# Mutations in an antibody Fv against a Roadblock/LAMTOR2 domain-containing protein

The target was a Roadblock/LAMTOR2 domain-containing protein from unclassified Nitrososphaerota.

Target sequence (residues cited without a prefix): MASKIENLEYVCKKIMDVDPTIRFVGVVNGKGKLIEGGPKQGVKPLVDQKESEMVLMEIALMARLRREHDIHLGPVNFTVSHREKVVLMTFPAGNDTIYVSATKEIDLGKVPFNISQILSSDIKK

Starting Fv (heavy chain H: and light chain L:, each numbered sequentially): VH: QVQLQESGAEVMKPGASVKISCKATGYNFARSVMEWMKQRPGGGLEYIGEILPSDGKAYYNEKFKGKATFTADTSSNTAYMQLSSLTSEDSAVYYCARRDRGKDYWGQGTTLTVSS VL: DIELTQSPATLSVTPGDSVSLSCRASQSVYSNLHWYQQKSHEPPRLLIKYADDLASGIPSRFSGSGSGTDFTLSINSVETEDFGMYFCGQHSIHPRTFGGGTKLEIK

Backbone model:
């Protein structure tokens, strides 16, 4: 799938409103650049600027590596990293990746699927 | 293809109110954030705020709270900014702008002159 | 609010010179920093998006670099149509902010 999400700022605003546990919503391109989005108002980063840039680069690299298995396993719907301090989620969007972080109270049985539904609607446009 | 057409220049008296329109064509108006900017003569650009037309939610730069009010009409694809209690400090060119993936489309600008 | 500090305020050059304009942010804006050109009585024109991506229709003599807090716009071999005002703007964190501008003028 080479389709790109249209109206990135709209999508980021919709995802941010999915659940109060969400801390950060961003769009990371294939070069690891954050091209849209940012933290929820009033939320302080857990990591400094340099480590944040490394996380974004890792997101882009891992998305590329995971696509290598799409022929046999199908495309990735989302990934979750459940950490001691934060829950991190990624959602493929063509050559871009939607990056979402949330507090540990997030309902992982609902929220990632709700986010996927938003993205499914925008990709079709 | 994308076009933002602003309403024409205005000359107003202090204390009045004015409503500037921005008619959009060539894209999904309801799902695209519309920004408003101010530029005084010889000055830089100031962000006034933005509105998402689909739900009418607006964000205002604190500097412009109480001065600017945004609305949007998705049936006519037109965004509006009202400026109230005009003073000479409000004399400027006002731009509407739409962005998408770093693409910027700007209206032609509306010149507002506030003079007694 | 994120403050964007542009330097120099004015840059006087002869056509054919190469120049660099600086924009420094008070905190990280990642790569969501954009460069605009503005000529008298016109709206701003996007030159560089996301720090280093050349906007459509912009000559290749323009380039951008940087991430985080330090950003540079470079013009290789300035042409007469390049004189005017240059602004950086960040669109990452509300309120969105712009630098004070650099005036590029003929020497």
């Amino acid at each position: 799938m080479a389709s790109k999400i249209e109206n990135l700022e709209y999508v980021c605003k919709k995802i941010m409103d999915v659940d109060p546990t969400i801390r950060f919503v961003g769009v990371v391109n294939g070069k690891g650049k954050l091209i849209e989005g940012g933290p929820k108002q009033g939320v302080k980063p857990l990591v400094d600027q340099k480590e944040s840039e490394m996380v974004l680069m890792e997101i882009a690299l891992m998305a590329r590596l995971r696509r290598e298995h799409d022929i046999h396993l199908g495309p990735v719907n989302f990934t979750v990293s459940h950490r001691e301090k934060v829950v991190l989620m990624t959602f493929p969007a063509g050559n871009d990746t939607i990056y979402v972080s949330a507090t540990k109270e997030i309902d992982l049985g609902k929220v990632p699927f709700n986010i996927s539904q938003i993205l499914s609607s925008d990709i079709k446009k | 293809q994308v076009q933002l057409q602003e309403s024409g220049a205005e000359v107003m008296k202090p204390g009045a109110s004015v409503k500037i329109s921005c008619k959009a064509t060539g894209y999904n108006f309801a799902r695209s954030v519309m920004e408003w900017m101010k530029q005084r003569p010889g000055g830089g650009l100031e962000y006034i705020g933005e509105i998402l037309p689909s739900d009418g939610k607006a964000y205002y730069n604190e500097k412009f709270k109480g001065k600017a009010t945004f609305t949007a009409d998705t049936s006519s694809n037109t965004a509006y900014m009202q400026l109230s209690s005009l003073t000479s400090e409000d004399s400027a060119v006002y731009y509407c702008a739409r962005r998408d993936r770093g693409k910027d489309y700007w209206g032609q600008g509306t010149t507002l002159t506030v003079s007694s | 609010d994120i403050e964007l500090t542009q330097s120099p305020a004015t840059l006087s050059v002869t056509p054919g010179d190469s120049v660099s304009l600086s924009c420094r942010a008070s905190q990280s804006v990642y790569s969501n920093l954009h460069w605009y050109q503005q000529k008298s009585h016109e709206p701003p024109r996007l030159l560089i998006k996301y720090a280093d991506d050349l906007a459509s229709g912009i000559p290749s003599r323009f380039s951008g670099s940087g991430s985080g807090t330090d950003f540079t716009l470079s013009i290789n071999s300035v042409e007469t149509e390049d004189f005017g005002m240059y602004f950086c703007g960040q669109h990452s964190i509300h309120p969105r902010t712009f630098g004070g501008g650099t005036k590029l003028e003929i020497k």

All structures and effects on binding were computed, and none was tested experimentally.

## Polar and charged positions across the loops

Round 1 combined H:Arg31→Lys in CDR-H1 with L:Asn32→Asp in CDR-L1, and predicted affinity declined relative to the starting design. The first mutation kept a positive charge, while the second added a negative one. Neither the starting Fv nor the variant could be placed reliably on the target, so no contacts explained the result.

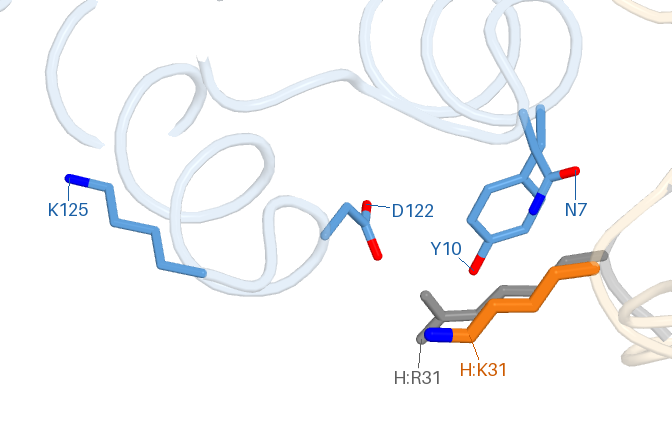
H:Arg31→Lys is shown with target Asn7, Tyr10, Asp122 and Lys125, with the old side chain in gray, the new one in orange and target residues in blue. Throughout, dashed lines are the polar contacts of just the one model drawn; the text counts only contacts that most of the models share.

In round 2, L:Asp52→Asn in CDR-L2 probably impaired recognition of the target, according to the model. It replaced a carboxylate with a neutral amide of similar size, but the binding geometry remained unresolved.

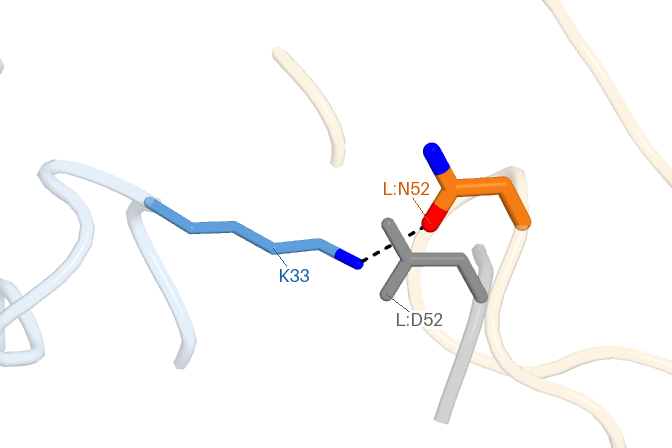
L:Asp52→Asn is shown with target Lys33.

Round 3 introduced H:Asn28→Tyr in CDR-H1, which seemed to hurt modeled binding. The larger aromatic side chain offered more surface for packing, yet no dependable arrangement of the complex emerged.

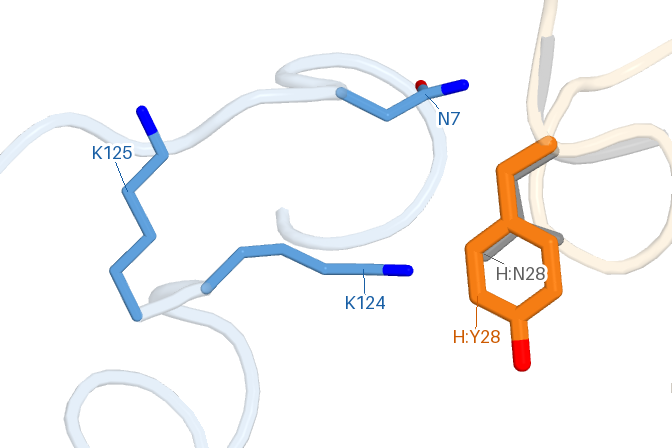
H:Asn28→Tyr is shown with target Asn7, Lys124 and Lys125.

In round 4, H:Asp55→Thr in CDR-H2 and L:Ser31→Thr in CDR-L1 together gave a probable impairment of predicted binding. Both installed a β-branched hydroxyl side chain. With the Fv's position still uncertain, their effects could not be explained or separated.

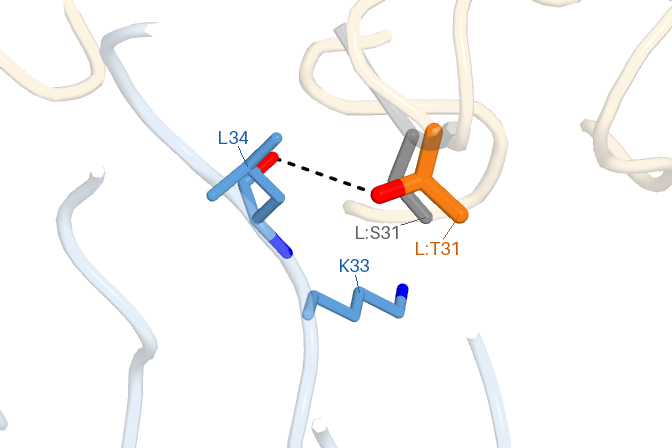
L:Ser31→Thr is shown with target Lys33 and Leu34.

Round 5 tested L:Asp53→Ile in CDR-L2, which appeared to disfavor complex formation in the model. This exchange of an acid for a hydrophobic side chain again gave no trustworthy contacts to interpret.

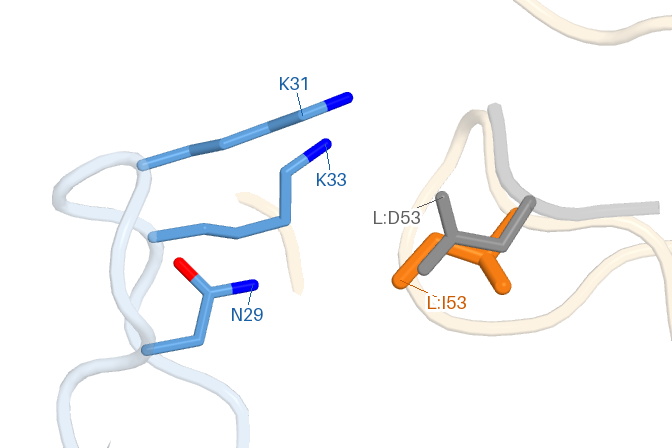
L:Asp53→Ile is shown with target Asn29, Lys31 and Lys33.

In round 6, H:Asp100→Arg, a charge reversal in CDR-H3, was predicted to reduce affinity. The complex stayed poorly defined, and the starting sequence remained the best design so far.

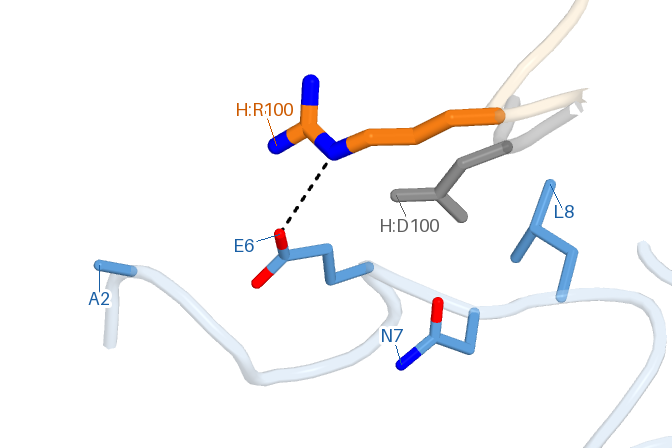
H:Asp100→Arg is shown with target Ala2, Glu6, Asn7 and Leu8.

## CDR-L1 and CDR-L2

Round 7 made L:Asn32→Leu in CDR-L1, and computed affinity improved greatly over the starting design. The Fv now adopted a well-defined position, with L:Leu32 resting against target Leu34, Ile35 and Glu36. Leucine resembles asparagine in size but is nonpolar, so it plausibly suited the two aliphatic target residues better. That reading also fit the unfavorable result with aspartate in round 1, although a second mutation was present there. L:Leu32 was carried forward.

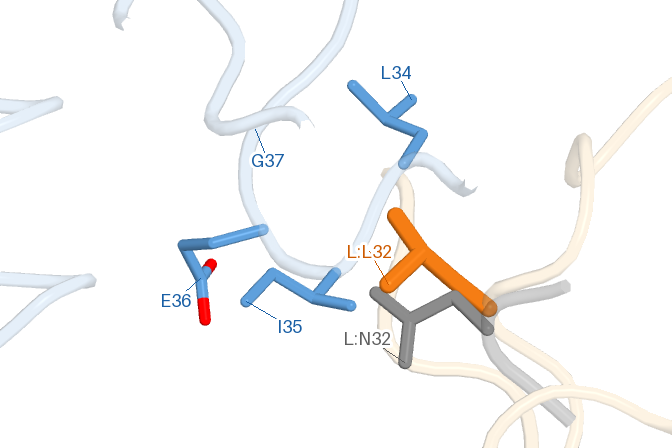
L:Asn32→Leu is shown with target Leu34, Ile35, Glu36 and Gly37.

In round 8, L:Asp53→Phe in CDR-L2 was predicted to impair recognition severely compared with the best design so far. L:Asp53 had formed a salt bridge with target Lys33, whereas the phenylalanine variant could no longer be placed reliably. Loss of the charge pair was a likely cause, consistent with the earlier isoleucine result. The aspartate was retained.

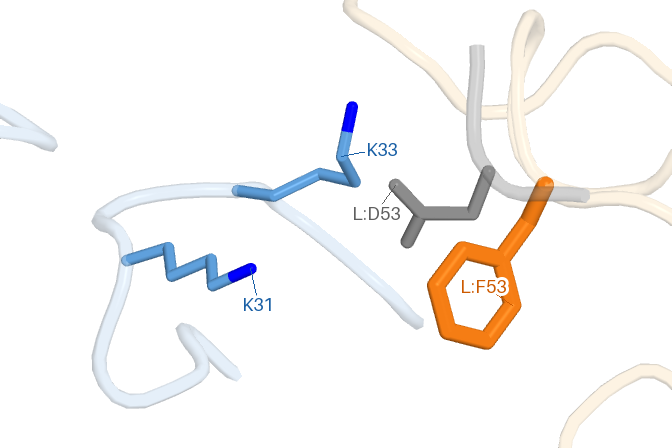
L:Asp53→Phe is shown with target Lys31 and Lys33.

## CDR-H3 and the light-chain loops

Round 9 introduced H:Arg101→Trp in CDR-H3, which seemed to hurt modeled binding badly. The arginine had lain against target Lys4 and Leu8, hydrogen-bonded to the Ile5 backbone and formed a salt bridge with Asp96. With tryptophan, the complex lost its defined geometry. A rigid, neutral indole probably could not replace arginine's combination of reach, charge and hydrogen-bond donors, and the mutation was discarded.

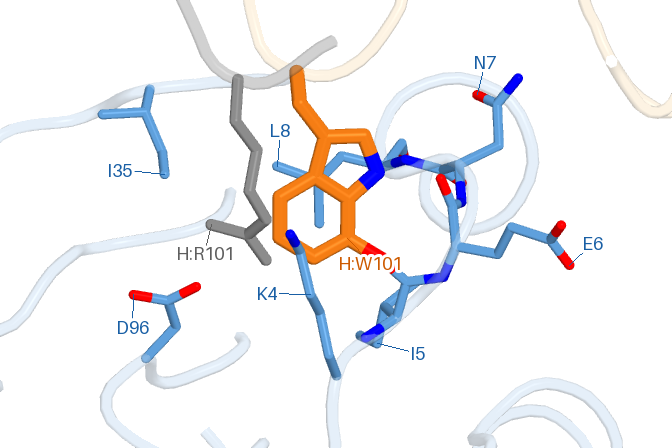
H:Arg101→Trp is shown with target residues including Lys4, Ile5, Leu8 and Asp96.

Round 10 paired H:Asp104→Glu in CDR-H3 with L:Tyr50→Trp in CDR-L2, giving a probable improvement in predicted binding. Neither acid at H:104 made a persistent target contact. L:Tyr50 had packed against target Ile35, while L:Trp50 covered both Lys33 and Ile35, made a backbone hydrogen bond with Lys33 and hydrogen-bonded to the Ile35 backbone. Elsewhere, H:Arg99 gained a salt bridge with Glu36. The broader indole offered a plausible explanation, but its contribution was not isolated. Both mutations were kept.

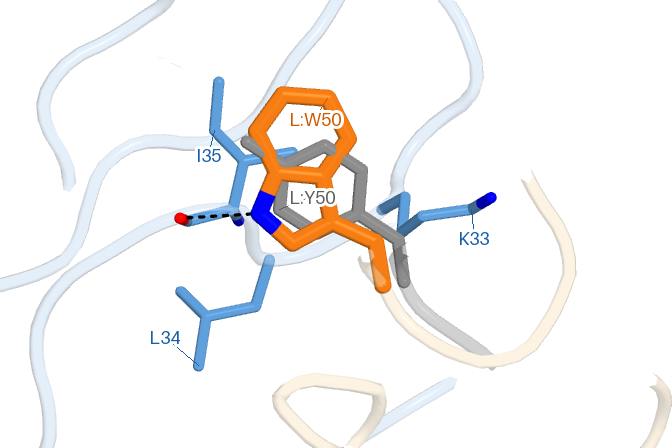
L:Tyr50→Trp is shown with target Lys33, Leu34 and Ile35.

In round 11, H:Arg99→Tyr in CDR-H3 and L:Asp53→Tyr in CDR-L2 appeared to disfavor the modeled complex relative to the best design so far. The salt bridges from H:Arg99 to target Glu9 and Glu36 gave way to a backbone hydrogen bond with Asn7. L:Tyr53 leaned on Lys33 where the aspartate had paired with its charge.

H:Asp100 gained contacts with Asn7 and the Leu8 backbone, but hydrogen bonds were lost between L:Trp50 and Lys33, L:Ser67 and Gln49, and L:His91 and Glu9. The new neutral contacts apparently did not compensate for the missing charge pairs, although the cost could not be assigned to either mutation. Neither was kept.

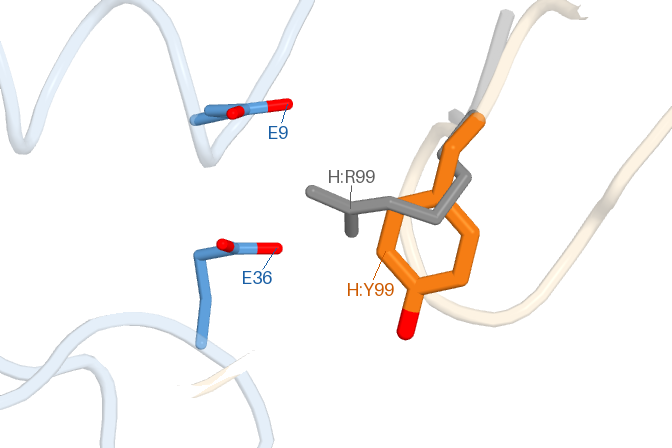
H:Arg99→Tyr is shown with target Glu9 and Glu36.

Round 12 combined L:Leu32→Val with the reversion L:Trp50→Tyr, and the pair was computed to reduce affinity. Valine touched the same target residues as leucine. Tyrosine kept the Ile35 packing and the backbone hydrogen bond with Lys33, and added a hydrogen bond to Glu36, but lost the Lys33 packing and the bond to the Ile35 backbone.

CDR-H1 contacts also shifted toward Asn7, as H:Arg31 lost its Tyr10 packing and Asp122 salt bridge and H:Val33 left Glu9. The two smaller side chains may together have filled the light-chain interface less well. L:Leu32 and L:Trp50 stayed.

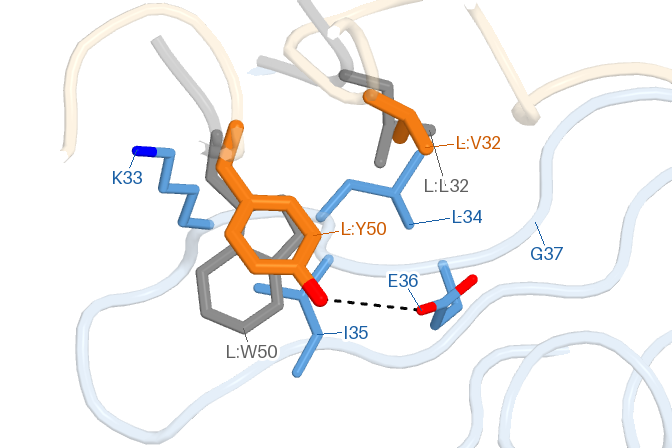
L:Leu32→Val and L:Trp50→Tyr are shown with the target segment from Lys33 to Gly37.

## The heavy-chain face

Round 13 made H:Glu50→Val in CDR-H2, and predicted affinity improved over the best design so far. The glutamate had formed a salt bridge with target Lys13 but also sat near the negatively charged Glu9. Valine only grazed those residues. H:Ser32 gained packing against Asn7, H:Val33 exchanged Lys13 for Tyr10, and H:Leu52 picked up Lys13. Relief of repulsion, along with this repacking, probably outweighed the lost salt bridge. H:Val50 was carried forward.

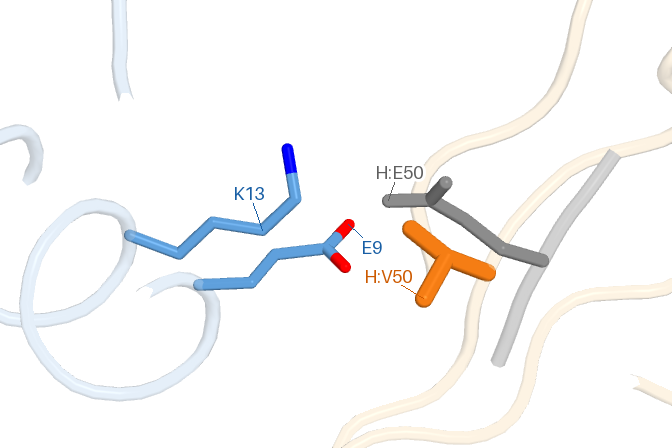
H:Glu50→Val is shown with target Glu9 and Lys13.

Round 14 brought together H:Ala30→Thr in CDR-H1 with H:Asp100→His and H:Lys103→Glu in CDR-H3, which probably enhanced recognition according to the model. Before and after mutation, H:30 only brushed target Tyr10, H:100 made marginal contact with Glu6 and Asn7, and H:103 had no stable target partner. H:Arg101 lost its packing against Leu8, and L:His91 lost its contacts with Glu9. The contacts therefore did not explain the gain. Removing an acid near Glu6 may have helped, but arginine at H:100 had been unfavorable in the starting background. All three mutations were kept.

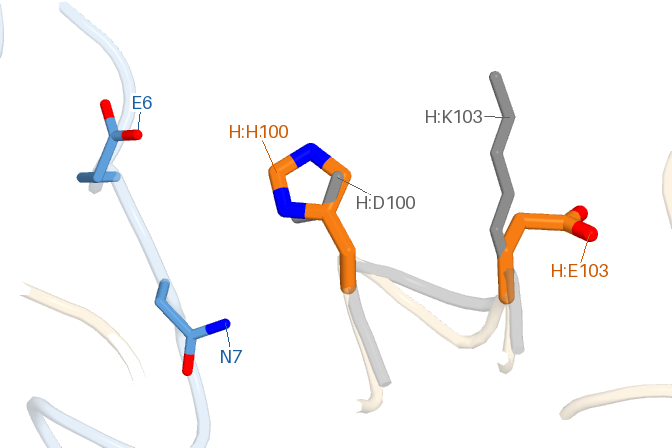
H:Asp100→His and H:Lys103→Glu are shown with target Glu6 and Asn7.

## The whole interface

The round 14 design was the best overall, with a confidently modeled interface and far better predicted binding than the start. It carried H:Ala30→Thr, H:Glu50→Val, H:Asp100→His, H:Lys103→Glu, H:Asp104→Glu, L:Asn32→Leu and L:Tyr50→Trp.

Final sequence: VH: QVQLQESGAEVMKPGASVKISCKATGYNFTRSVMEWMKQRPGGGLEYIGVILPSDGKAYYNEKFKGKATFTADTSSNTAYMQLSSLTSEDSAVYYCARRHRGEEYWGQGTTLTVSS VL: DIELTQSPATLSVTPGDSVSLSCRASQSVYSLLHWYQQKSHEPPRLLIKWADDLASGIPSRFSGSGSGTDFTLSINSVETEDFGMYFCGQHSIHPRTFGGGTKLEIK

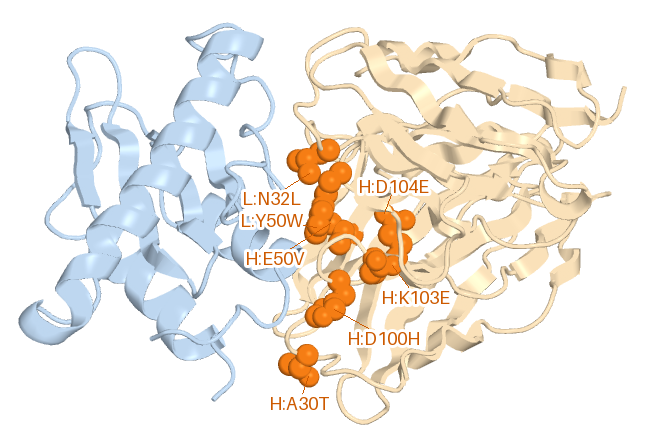
The final complex is shown with the target in pale blue, the Fv in pale orange and side chains that differ from the start as orange spheres.

The predictions favored nonpolar packing against the target segment from Lys33 to Glu36. Leucine at L:32 had the clearest support, while tryptophan at L:50 was supported only by paired mutations. L:Tyr30 extended this patch onto Phe24 and Leu34. On the heavy chain, H:Val33, H:Leu52 and H:Tyr59 covered the target helix from Glu9 to Asp17.

Around these patches, the models favored complementary charges: aspartates at L:52 and L:53 for Lys33, arginine at H:99 for Glu9 and Glu36, and arginine at H:101 for Asp96. Further salt bridges joined H:Arg31 to Asp122, H:Asp55 to Lys14 and H:Lys57 to Asp17. The predictions argued against trading the charges at L:53 and H:101, and possibly H:99, for aromatic bulk, and against shrinking L:32 and L:50 together. At H:50, beside Glu9, they preferred a small neutral side chain to an acid, even one that formed a salt bridge.